# Fitting a minibinder to an eL8/eL30/eS12/Gadd45 domain

This site mixes exposed hydrophobic side chains with positive charges and stretches of polar backbone. A binder has to cover the oily parts while making up for the water it strips from the polar ones.

The target is a ribosomal protein eL8/eL30/eS12/Gadd45 domain-containing protein from leotiomyceta, and the binder is a helical minibinder of 82 residues.

Target sequence: MAGKKSKKGTDNINSRLALVMKSGKVTLGAKSTLKTLRSGKAKLVIIAANAPPLRKSELEYYAMLAKTPVHHFSGNNIELGTACGKLFRCATMAILDAGDSDILAVQ

Starting binder: GLSPGEEEEIIQEVLAVLERSGEISAKEMQQRVEKIAKRHRLSERDFFRVMRKAIREFRRRMKERGEKPSDALEDFAEMKEP

Co-folded model of the target and the binder:
């Protein structure tokens, strides 16, 4: 087993998100995510556990129409923001380009 | 500790970013405020407190001008709230 510098945690969503943030393209926030879904550019939508229910339902509906998968993140907006490795909180995001991450291949 | 003078200076820098909310995305706004935070070596707690204060002041200014918030501003503000 490799030590604490190991990438053994890269199979979890948090590590994959951090890599998308560095090498890929995302949009943050509900307004931008809806626009990205309507334009057909979203490859994956991620919704935090504490997103307002009506907002979550609207996002799910547009994702279904766009045939875009939705990942329901188990943590709240603070935890999702931290998983992205940035000084922000995130209830809703869309991935447009995974970059070097394999996030689109796994869920 | 962040002194009141330091805090006010940082709030003014953030307000300048928020004035661009009709021109740049929430992600671009976030990138700019992260640079401000790094330059001033803000703690995470001070960062979110300052951001929320700046957003509140910017919304007040927009209301006085009869302006509506852009989608980018709304997404950016969402990123600073619990």
């Amino acid at each position: 087993m490799a030590g604490k510098k190991s990438k053994k945690g890269t199979d979890n969503i948090n590590s994959r998100l951090a890599l998308v943030m560095k090498s890929g393209k995302v949009t943050l926030g509900a307004k931008s995510t809806l626009k990205t879904l309507r334009s057909g550019k979203a490859k994956l939508v991620i919704i935090a556990a504490n997103a307002p229910p009506l907002r979550k339902s609207e996002l799910e509906y547009y994702a279904m129409l766009a045939k875009t998968p939705v990942h329901h993140f188990s943590g709240n907006n603070i935890e999702l923001g931290t998983a992205c490795g940035k000084l922000f909180r995130c209830a809703t995001m869309a991935i447009l380009d995974a970059g070097d991450s394999d996030i689109l291949a796994v869920q | 500790g962040l002194s009141p003078g330091e805090e006010e200076e940082i709030i003014q820098e953030v307000l300048a970013v928020l004035e661009r909310s009709g021109e740049i995305s929430a992600k671009e706004m976030q990138q700019r405020v992260e640079k401000i935070a790094k330059r001033h070596r803000l703690s995470e707690r001070d960062f979110f407190r300052v951001m929320r204060k700046a957003i509140r002041e910017f919304r007040r200014r927009m209301k006085e001008r009869g302006e509506k918030p852009s989608d980018a501003l709304e997404d950016f503000a969402e990123m600073k709230e619990p």

Every structure and effect described here comes from computational prediction rather than measurement. Each trial mutates the template, meaning the best binder design so far.

## Trial 1

What happens with A to M at position 26 and F to M at position 47?

In the starting binder, A26 on helix 2 grazes target L28, and F47 on helix 3 rests against target L87. The variant is expected to be a much weaker binder and is dropped. It cannot be placed reliably on the target. Crowding at position 26 or loss of the ring at 47 could be responsible.

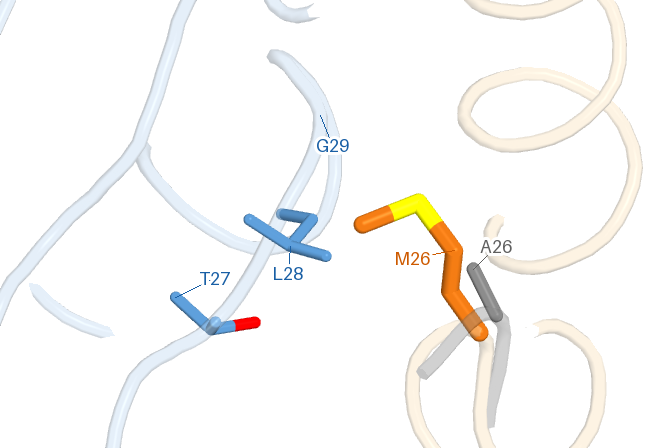
A to M at position 26, overlaid on the earlier pose, with the old side chain gray, the new one orange and target T27, L28 and G29 blue. The close-ups each come from a single predicted structure, whose polar contacts are dashed; only those that persist from model to model count as bonds in the text.

## Trial 2

How does the binder take A to W at position 37?

A37, on helix 2, only brushes target L87. This mutation is expected to hurt badly, so the template stands. Tryptophan makes hardly any contact with that leucine either, while the pose shifts and the binder loses contacts elsewhere, including a hydrogen bond from its Q30 to the target backbone. The large ring probably disturbs how the binder sits.

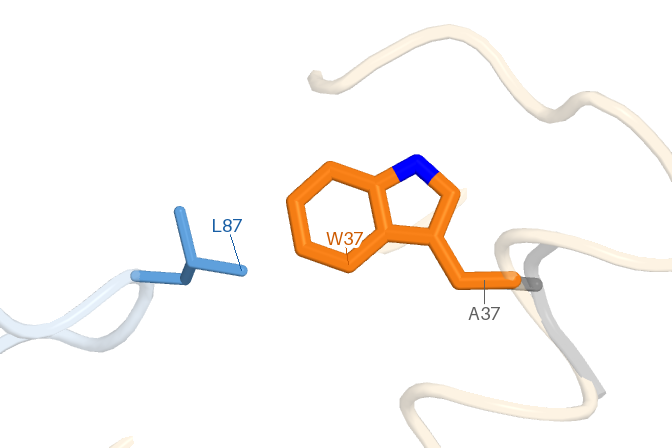
A to W at position 37 beside target L87, with the old binder overlaid on the new pose.

## Trial 3

What comes of E to I at position 34 with K to Y at position 80?

E34 on helix 2 lies against target L87, while K80 on helix 4 skims target L87, F88 and R89. The pair is expected to help, and this design becomes the template. I34 keeps the leucine contact. Y80 packs against target L87 and F88 and hydrogen-bonds to the L87 backbone, a bond that binder Q30 gives up. Replacing two charges beside a hydrophobic patch plausibly improves burial, though neither mutation can take sole credit.

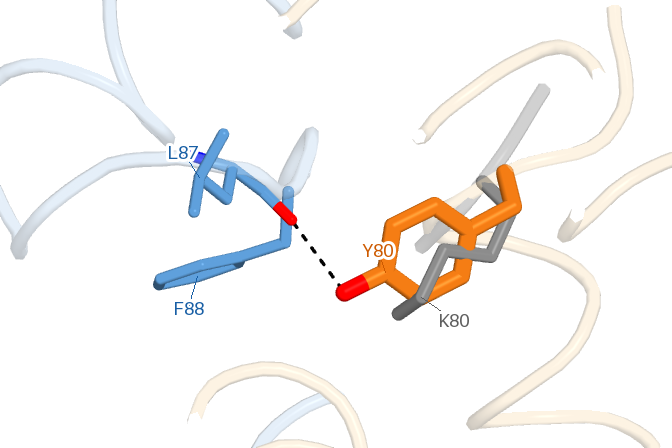
K to Y at position 80, with target L87 and F88.

## Trial 4

What does M to D at position 79 do?

M79, on helix 4, nestles against target L28 and F88, and its backbone hydrogen-bonds to that of target R89. A far weaker binder is expected, and methionine stays. No dependable pose emerges. Aspartate is short and charged, so it would probably cover these hydrophobic residues poorly and be costly to bury.

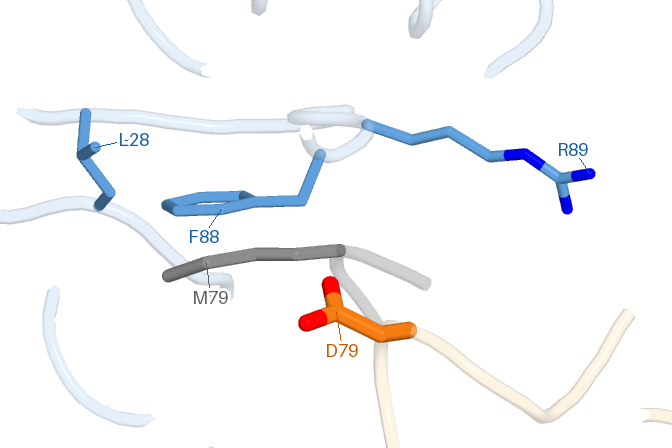
M to D at position 79, with target L28, F88 and R89.

## Trial 5

How does F to M at position 48 fare?

From helix 3, F48 spans target L87, F88 and R89. The mutation is expected to hurt and is not kept. Methionine reaches only the arginine, which suggests that a flexible hydrophobic chain cannot replace the broad face of the ring.

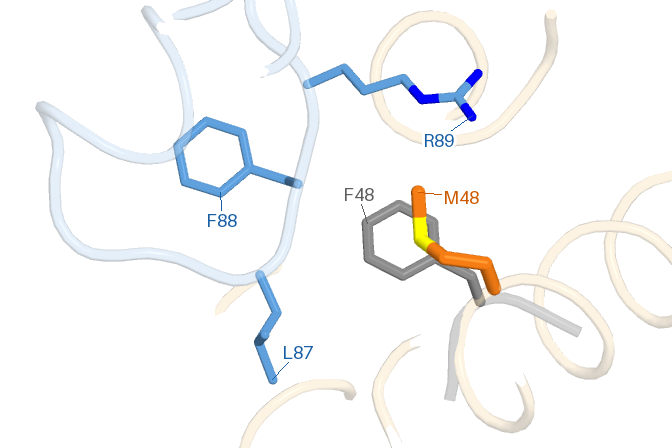
F to M at position 48, with target L87, F88 and R89.

## Trial 6

What follows from Q to L at position 30 and Y to V at position 80?

Q30 on helix 2 touches target F88, while Y80 covers target L87 and F88 and bonds to the L87 backbone. The result is expected to be a weaker binder, leaving the template unchanged. L30 still meets target F88, but V80 has no lasting contact, and binder F48 also loses touch with F88. Valine's short reach is a likely cause, although this trial cannot separate the mutations.

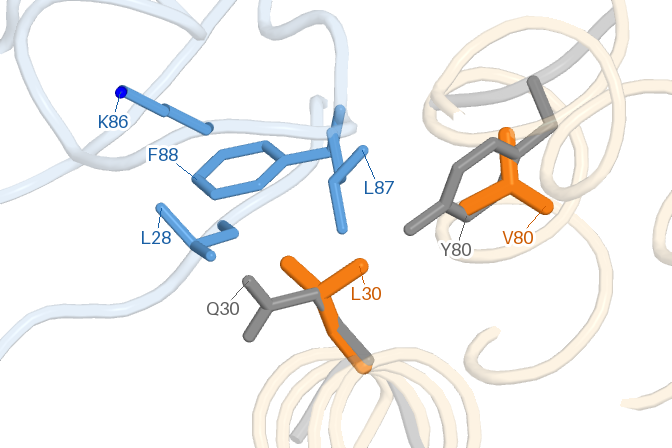
Q to L at position 30 and Y to V at position 80, with target L28, K86, L87 and F88.

## Trial 7

What about Y to F at position 80?

Y80 lies across target L87 and F88, hydrogen-bonded to the L87 backbone. Removing its hydroxyl is expected to make little difference, and tyrosine is retained. F80 keeps only the contact with target F88. Some other packing disappears, but binder E78 gains contacts with target G29, R55 and A91, which may offset the losses.

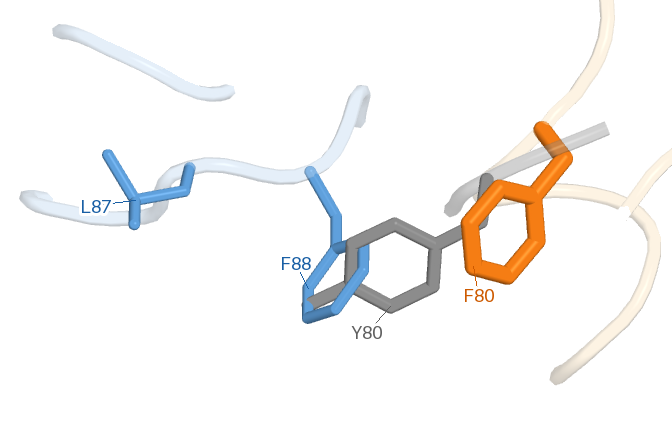
Y to F at position 80, with target L87 and F88.

## Trial 8

What is the effect of D to F at position 71?

D71, on helix 4, sits against target K31. The variant is expected to be a much weaker binder and is set aside. Its placement is too uncertain to read contacts from, but an acid probably suits this lysine-bearing surface better than a hydrophobic group.

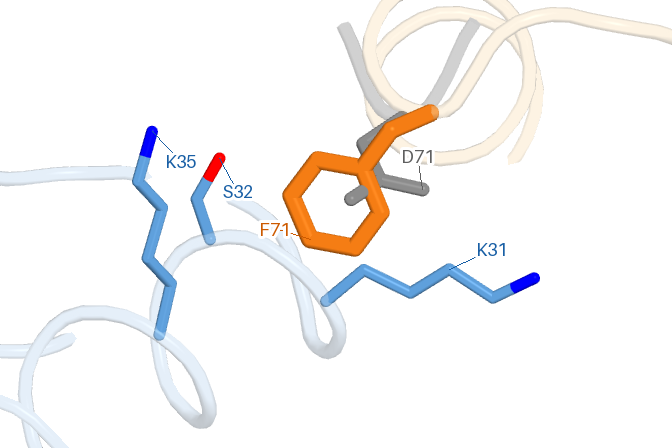
D to F at position 71, with target K31, S32 and K35.

## Trial 9

How does the binder respond to P to K at position 82?

P82, the binder's last residue, makes glancing contact with target R89. Binding is expected to stay about the same, so proline remains. Lysine brings a positive charge near that arginine, but a mobile chain end may soften the repulsion.

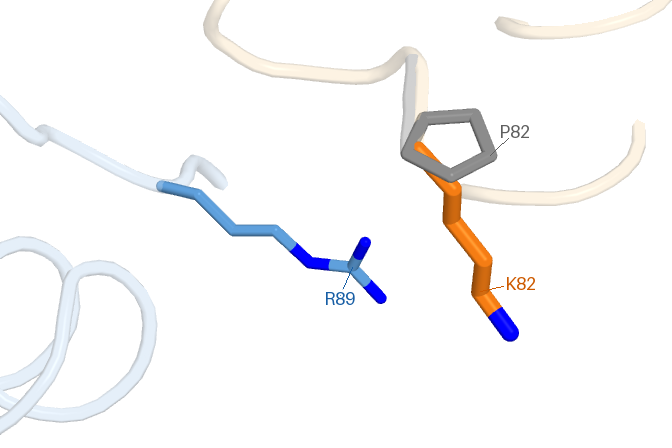
P to K at position 82, with target R89.

## Trial 10

What happens with F to Q at position 48 and E to K at position 74?

F48 covers target L87, F88 and R89, and E74 on helix 4 forms a salt bridge with target K31. Together the mutations are expected to hurt severely, and neither is kept. There is no trustworthy pose. Either a polar group on the hydrophobic patch or a lysine facing a lysine could explain the result.

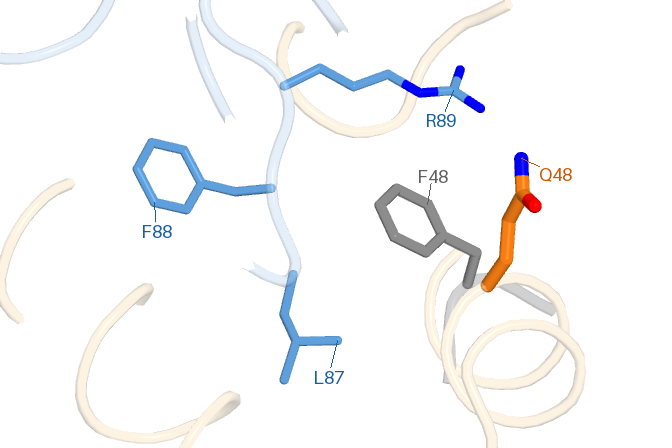
F to Q at position 48, overlaid on the earlier pose, with target L87, F88 and R89.

## Trial 11

What does D to S at position 75 do?

D75, on helix 4, fits against target L28, G29 and K31. It hydrogen-bonds to the backbone of target A30, K31 and S32, and to the S32 side chain. A much weaker binder is expected, so aspartate stays. The variant has no reliable pose. Backbone NH groups at the start of a helix welcome a carboxylate, and a lone neutral hydroxyl probably cannot cap this target helix as well.

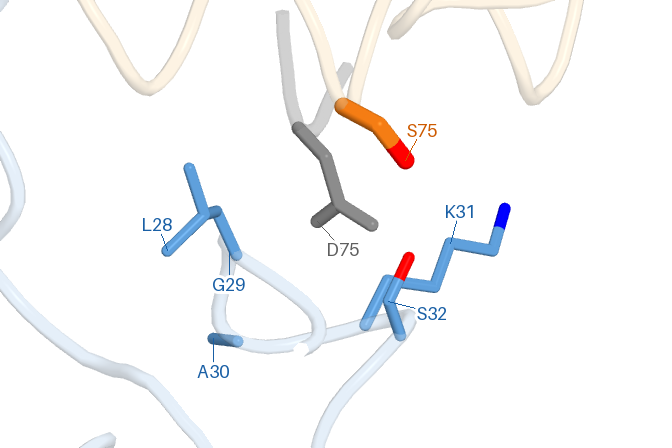
D to S at position 75, with target L28 through S32.

## Trial 12

How does R to A at position 45 fare?

R45, on helix 3, has no consistent contact with the target. The mutation is expected to be roughly neutral and is not adopted. Alanine also stays clear, so this side chain seems to contribute little to the interface.

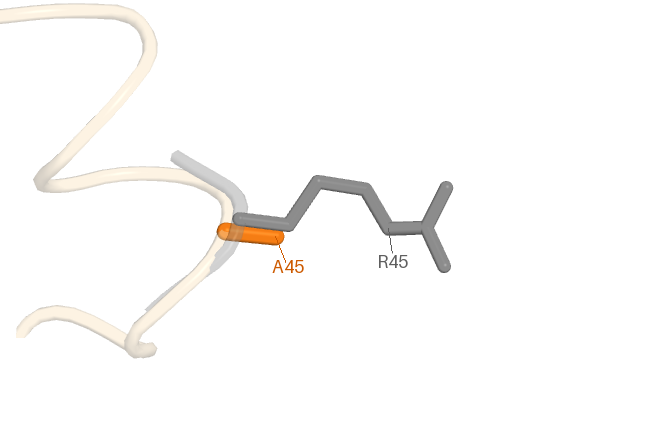
R to A at position 45, with no target residue near enough to draw.

## Trial 13

What comes of F to Y at position 47?

F47 leans on target L87. Adding the hydroxyl is expected to hurt, and phenylalanine is kept. Y47 retains the packing and hydrogen-bonds to the leucine's backbone, but binder Y80 loses both its bond and its packing there. The tyrosines appear to compete for one site, so a new hydrogen bond need not be a net gain.

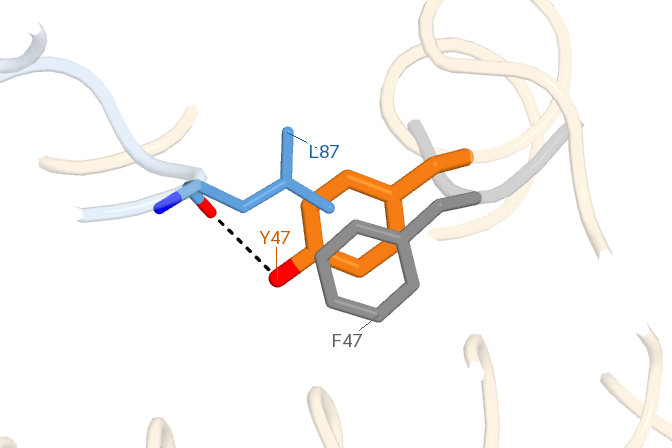
F to Y at position 47, with target L87.

## Trial 14

What follows from F to A at position 48 with E to D at position 74?

F48 contacts target L87, F88 and R89, while E74 pairs with target K31. This design is expected to be a far weaker binder and is discarded. D74 preserves the salt bridge, whereas A48 falls out of contact. The missing ring is the likelier cause, though the shorter acid may contribute.

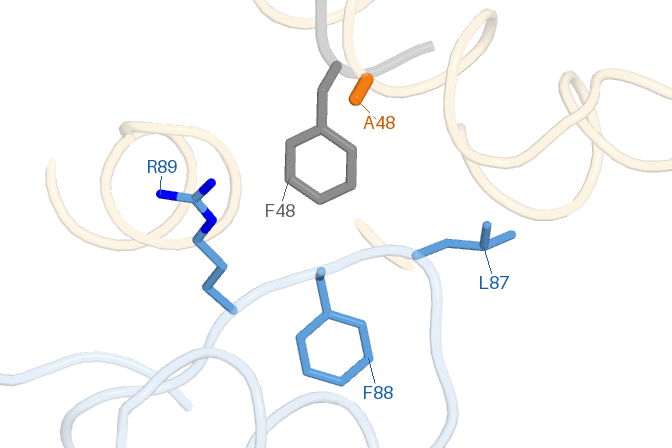
F to A at position 48, with target L87, F88 and R89.

## Trial 15

What about I to W at position 34?

I34 rests on target L87. The mutation is expected to hurt greatly, so isoleucine remains. W34 reaches target K86 as well as L87, but binder F48 loses its packing with target F88, and binder Y80 with target L87. The added bulk seems to displace other parts of the interface.

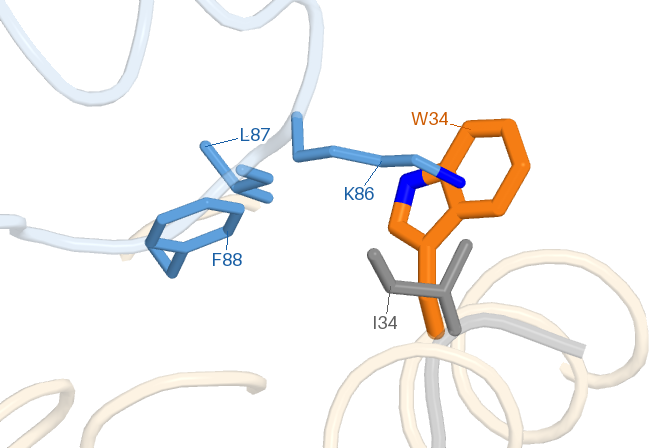
I to W at position 34, with target K86, L87 and F88.

## Trial 16

What is the effect of D to Y at position 75?

D75 hydrogen-bonds to the start of the target helix, from A30 to S32. With tyrosine, the design is expected to be a much weaker binder, and the template holds. No clear pose is found. Like serine, tyrosine lacks the carboxylate, and it is probably too large for this niche as well.

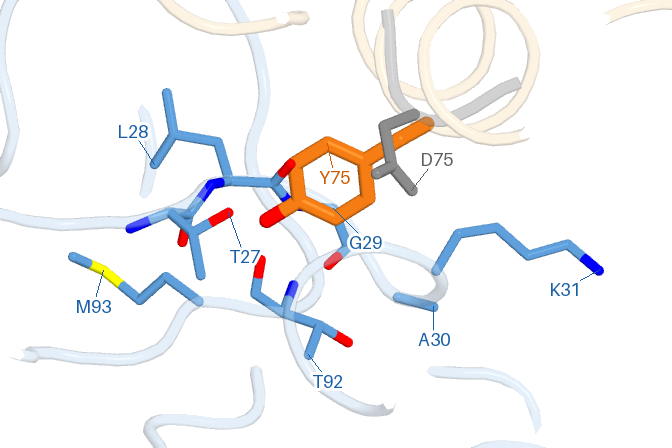
D to Y at position 75, overlaid on the earlier pose, with target T27 through K31, T92 and M93.

## Trial 17

How do D to I at position 71 and E to D at position 74 fare together?

D71 touches target K31, and E74 forms a salt bridge with it. The pair is expected to hurt badly and is dropped. I71 packs against target K31 and S32, and D74 keeps the bridge, while binder K27 leaves target V26. These contacts hardly explain so large an effect, although losing a negative charge may matter.

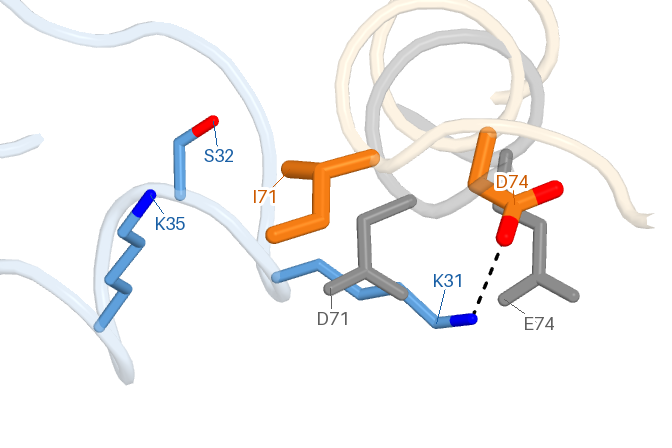
D to I at position 71 and E to D at position 74, with target K31, S32 and K35.

## Trial 18

What does Q to L at position 30 do alone?

Q30 lies against target F88. A stronger binder is expected, and the variant becomes the template. L30 touches the same ring, and its nonpolar side chain presumably suits that surface better than an amide. This also points to valine at position 80 as the source of the setback in trial 6.

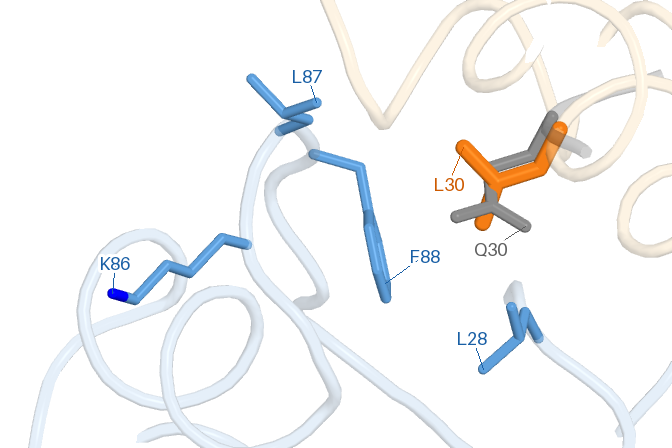
Q to L at position 30, with target L28, K86, L87 and F88.

## Trial 19

What happens with M to L at position 62 and E to A at position 81?

M62 on helix 3 has no regular target contact, and E81 in the binder's tail grazes target R89. Little change in binding is expected, and neither mutation is adopted. L62 also makes no steady contact, while the A81 backbone gains a hydrogen bond to target R89 without apparent benefit.

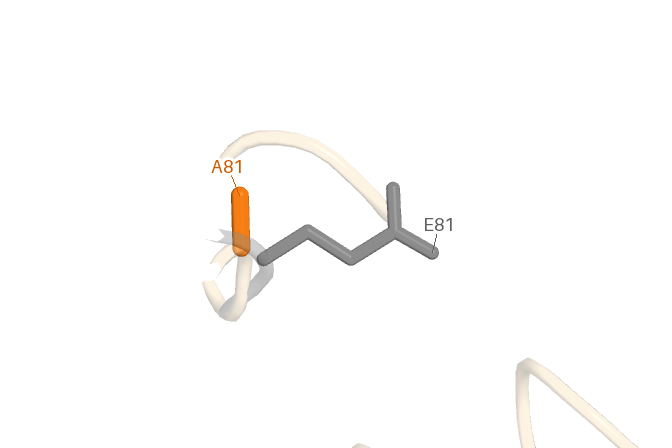
E to A at position 81, with no target residue near enough to draw.

## What does this target want from a binder?

The best design comes from trial 18 and is expected to be a much stronger binder than the start. It carries Q to L at position 30, E to I at position 34 and K to Y at position 80, and its interface is predicted with confidence.

Final binder: GLSPGEEEEIIQEVLAVLERSGEISAKEMLQRVIKIAKRHRLSERDFFRVMRKAIREFRRRMKERGEKPSDALEDFAEMYEP

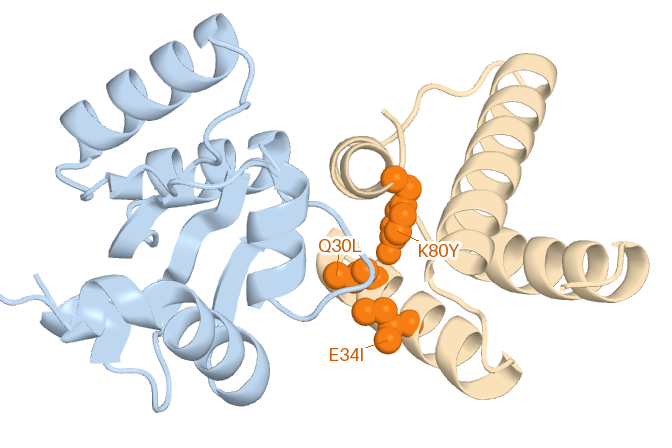
The final complex, with the target pale blue, the binder pale orange and side chains that differ from the start as orange spheres.

The predictions favor a close hydrophobic fit around target L87 and F88. On the binder, that means medium-sized aliphatic residues at positions 30 and 34, phenylalanines at 47 and 48, methionine at 79, and an aromatic ring at 80, where tyrosine and phenylalanine fare similarly.

Along the target helix that begins at A30, they favor acids. Binder D75 caps the exposed backbone, D71 and E74 sit against target K31, and binder E78, never mutated, pairs with target R55. Position 74 changes only alongside others, so its own preference is unsettled.

Binder positions 45, 62, 81 and 82 appear tolerant of the mutations tried. The predictions disfavor replacing binder D75, making position 71 hydrophobic, placing an acid at 79, removing the rings at 48 or 80, adding a hydroxyl at 47, and crowding positions 34 or 37 with tryptophan.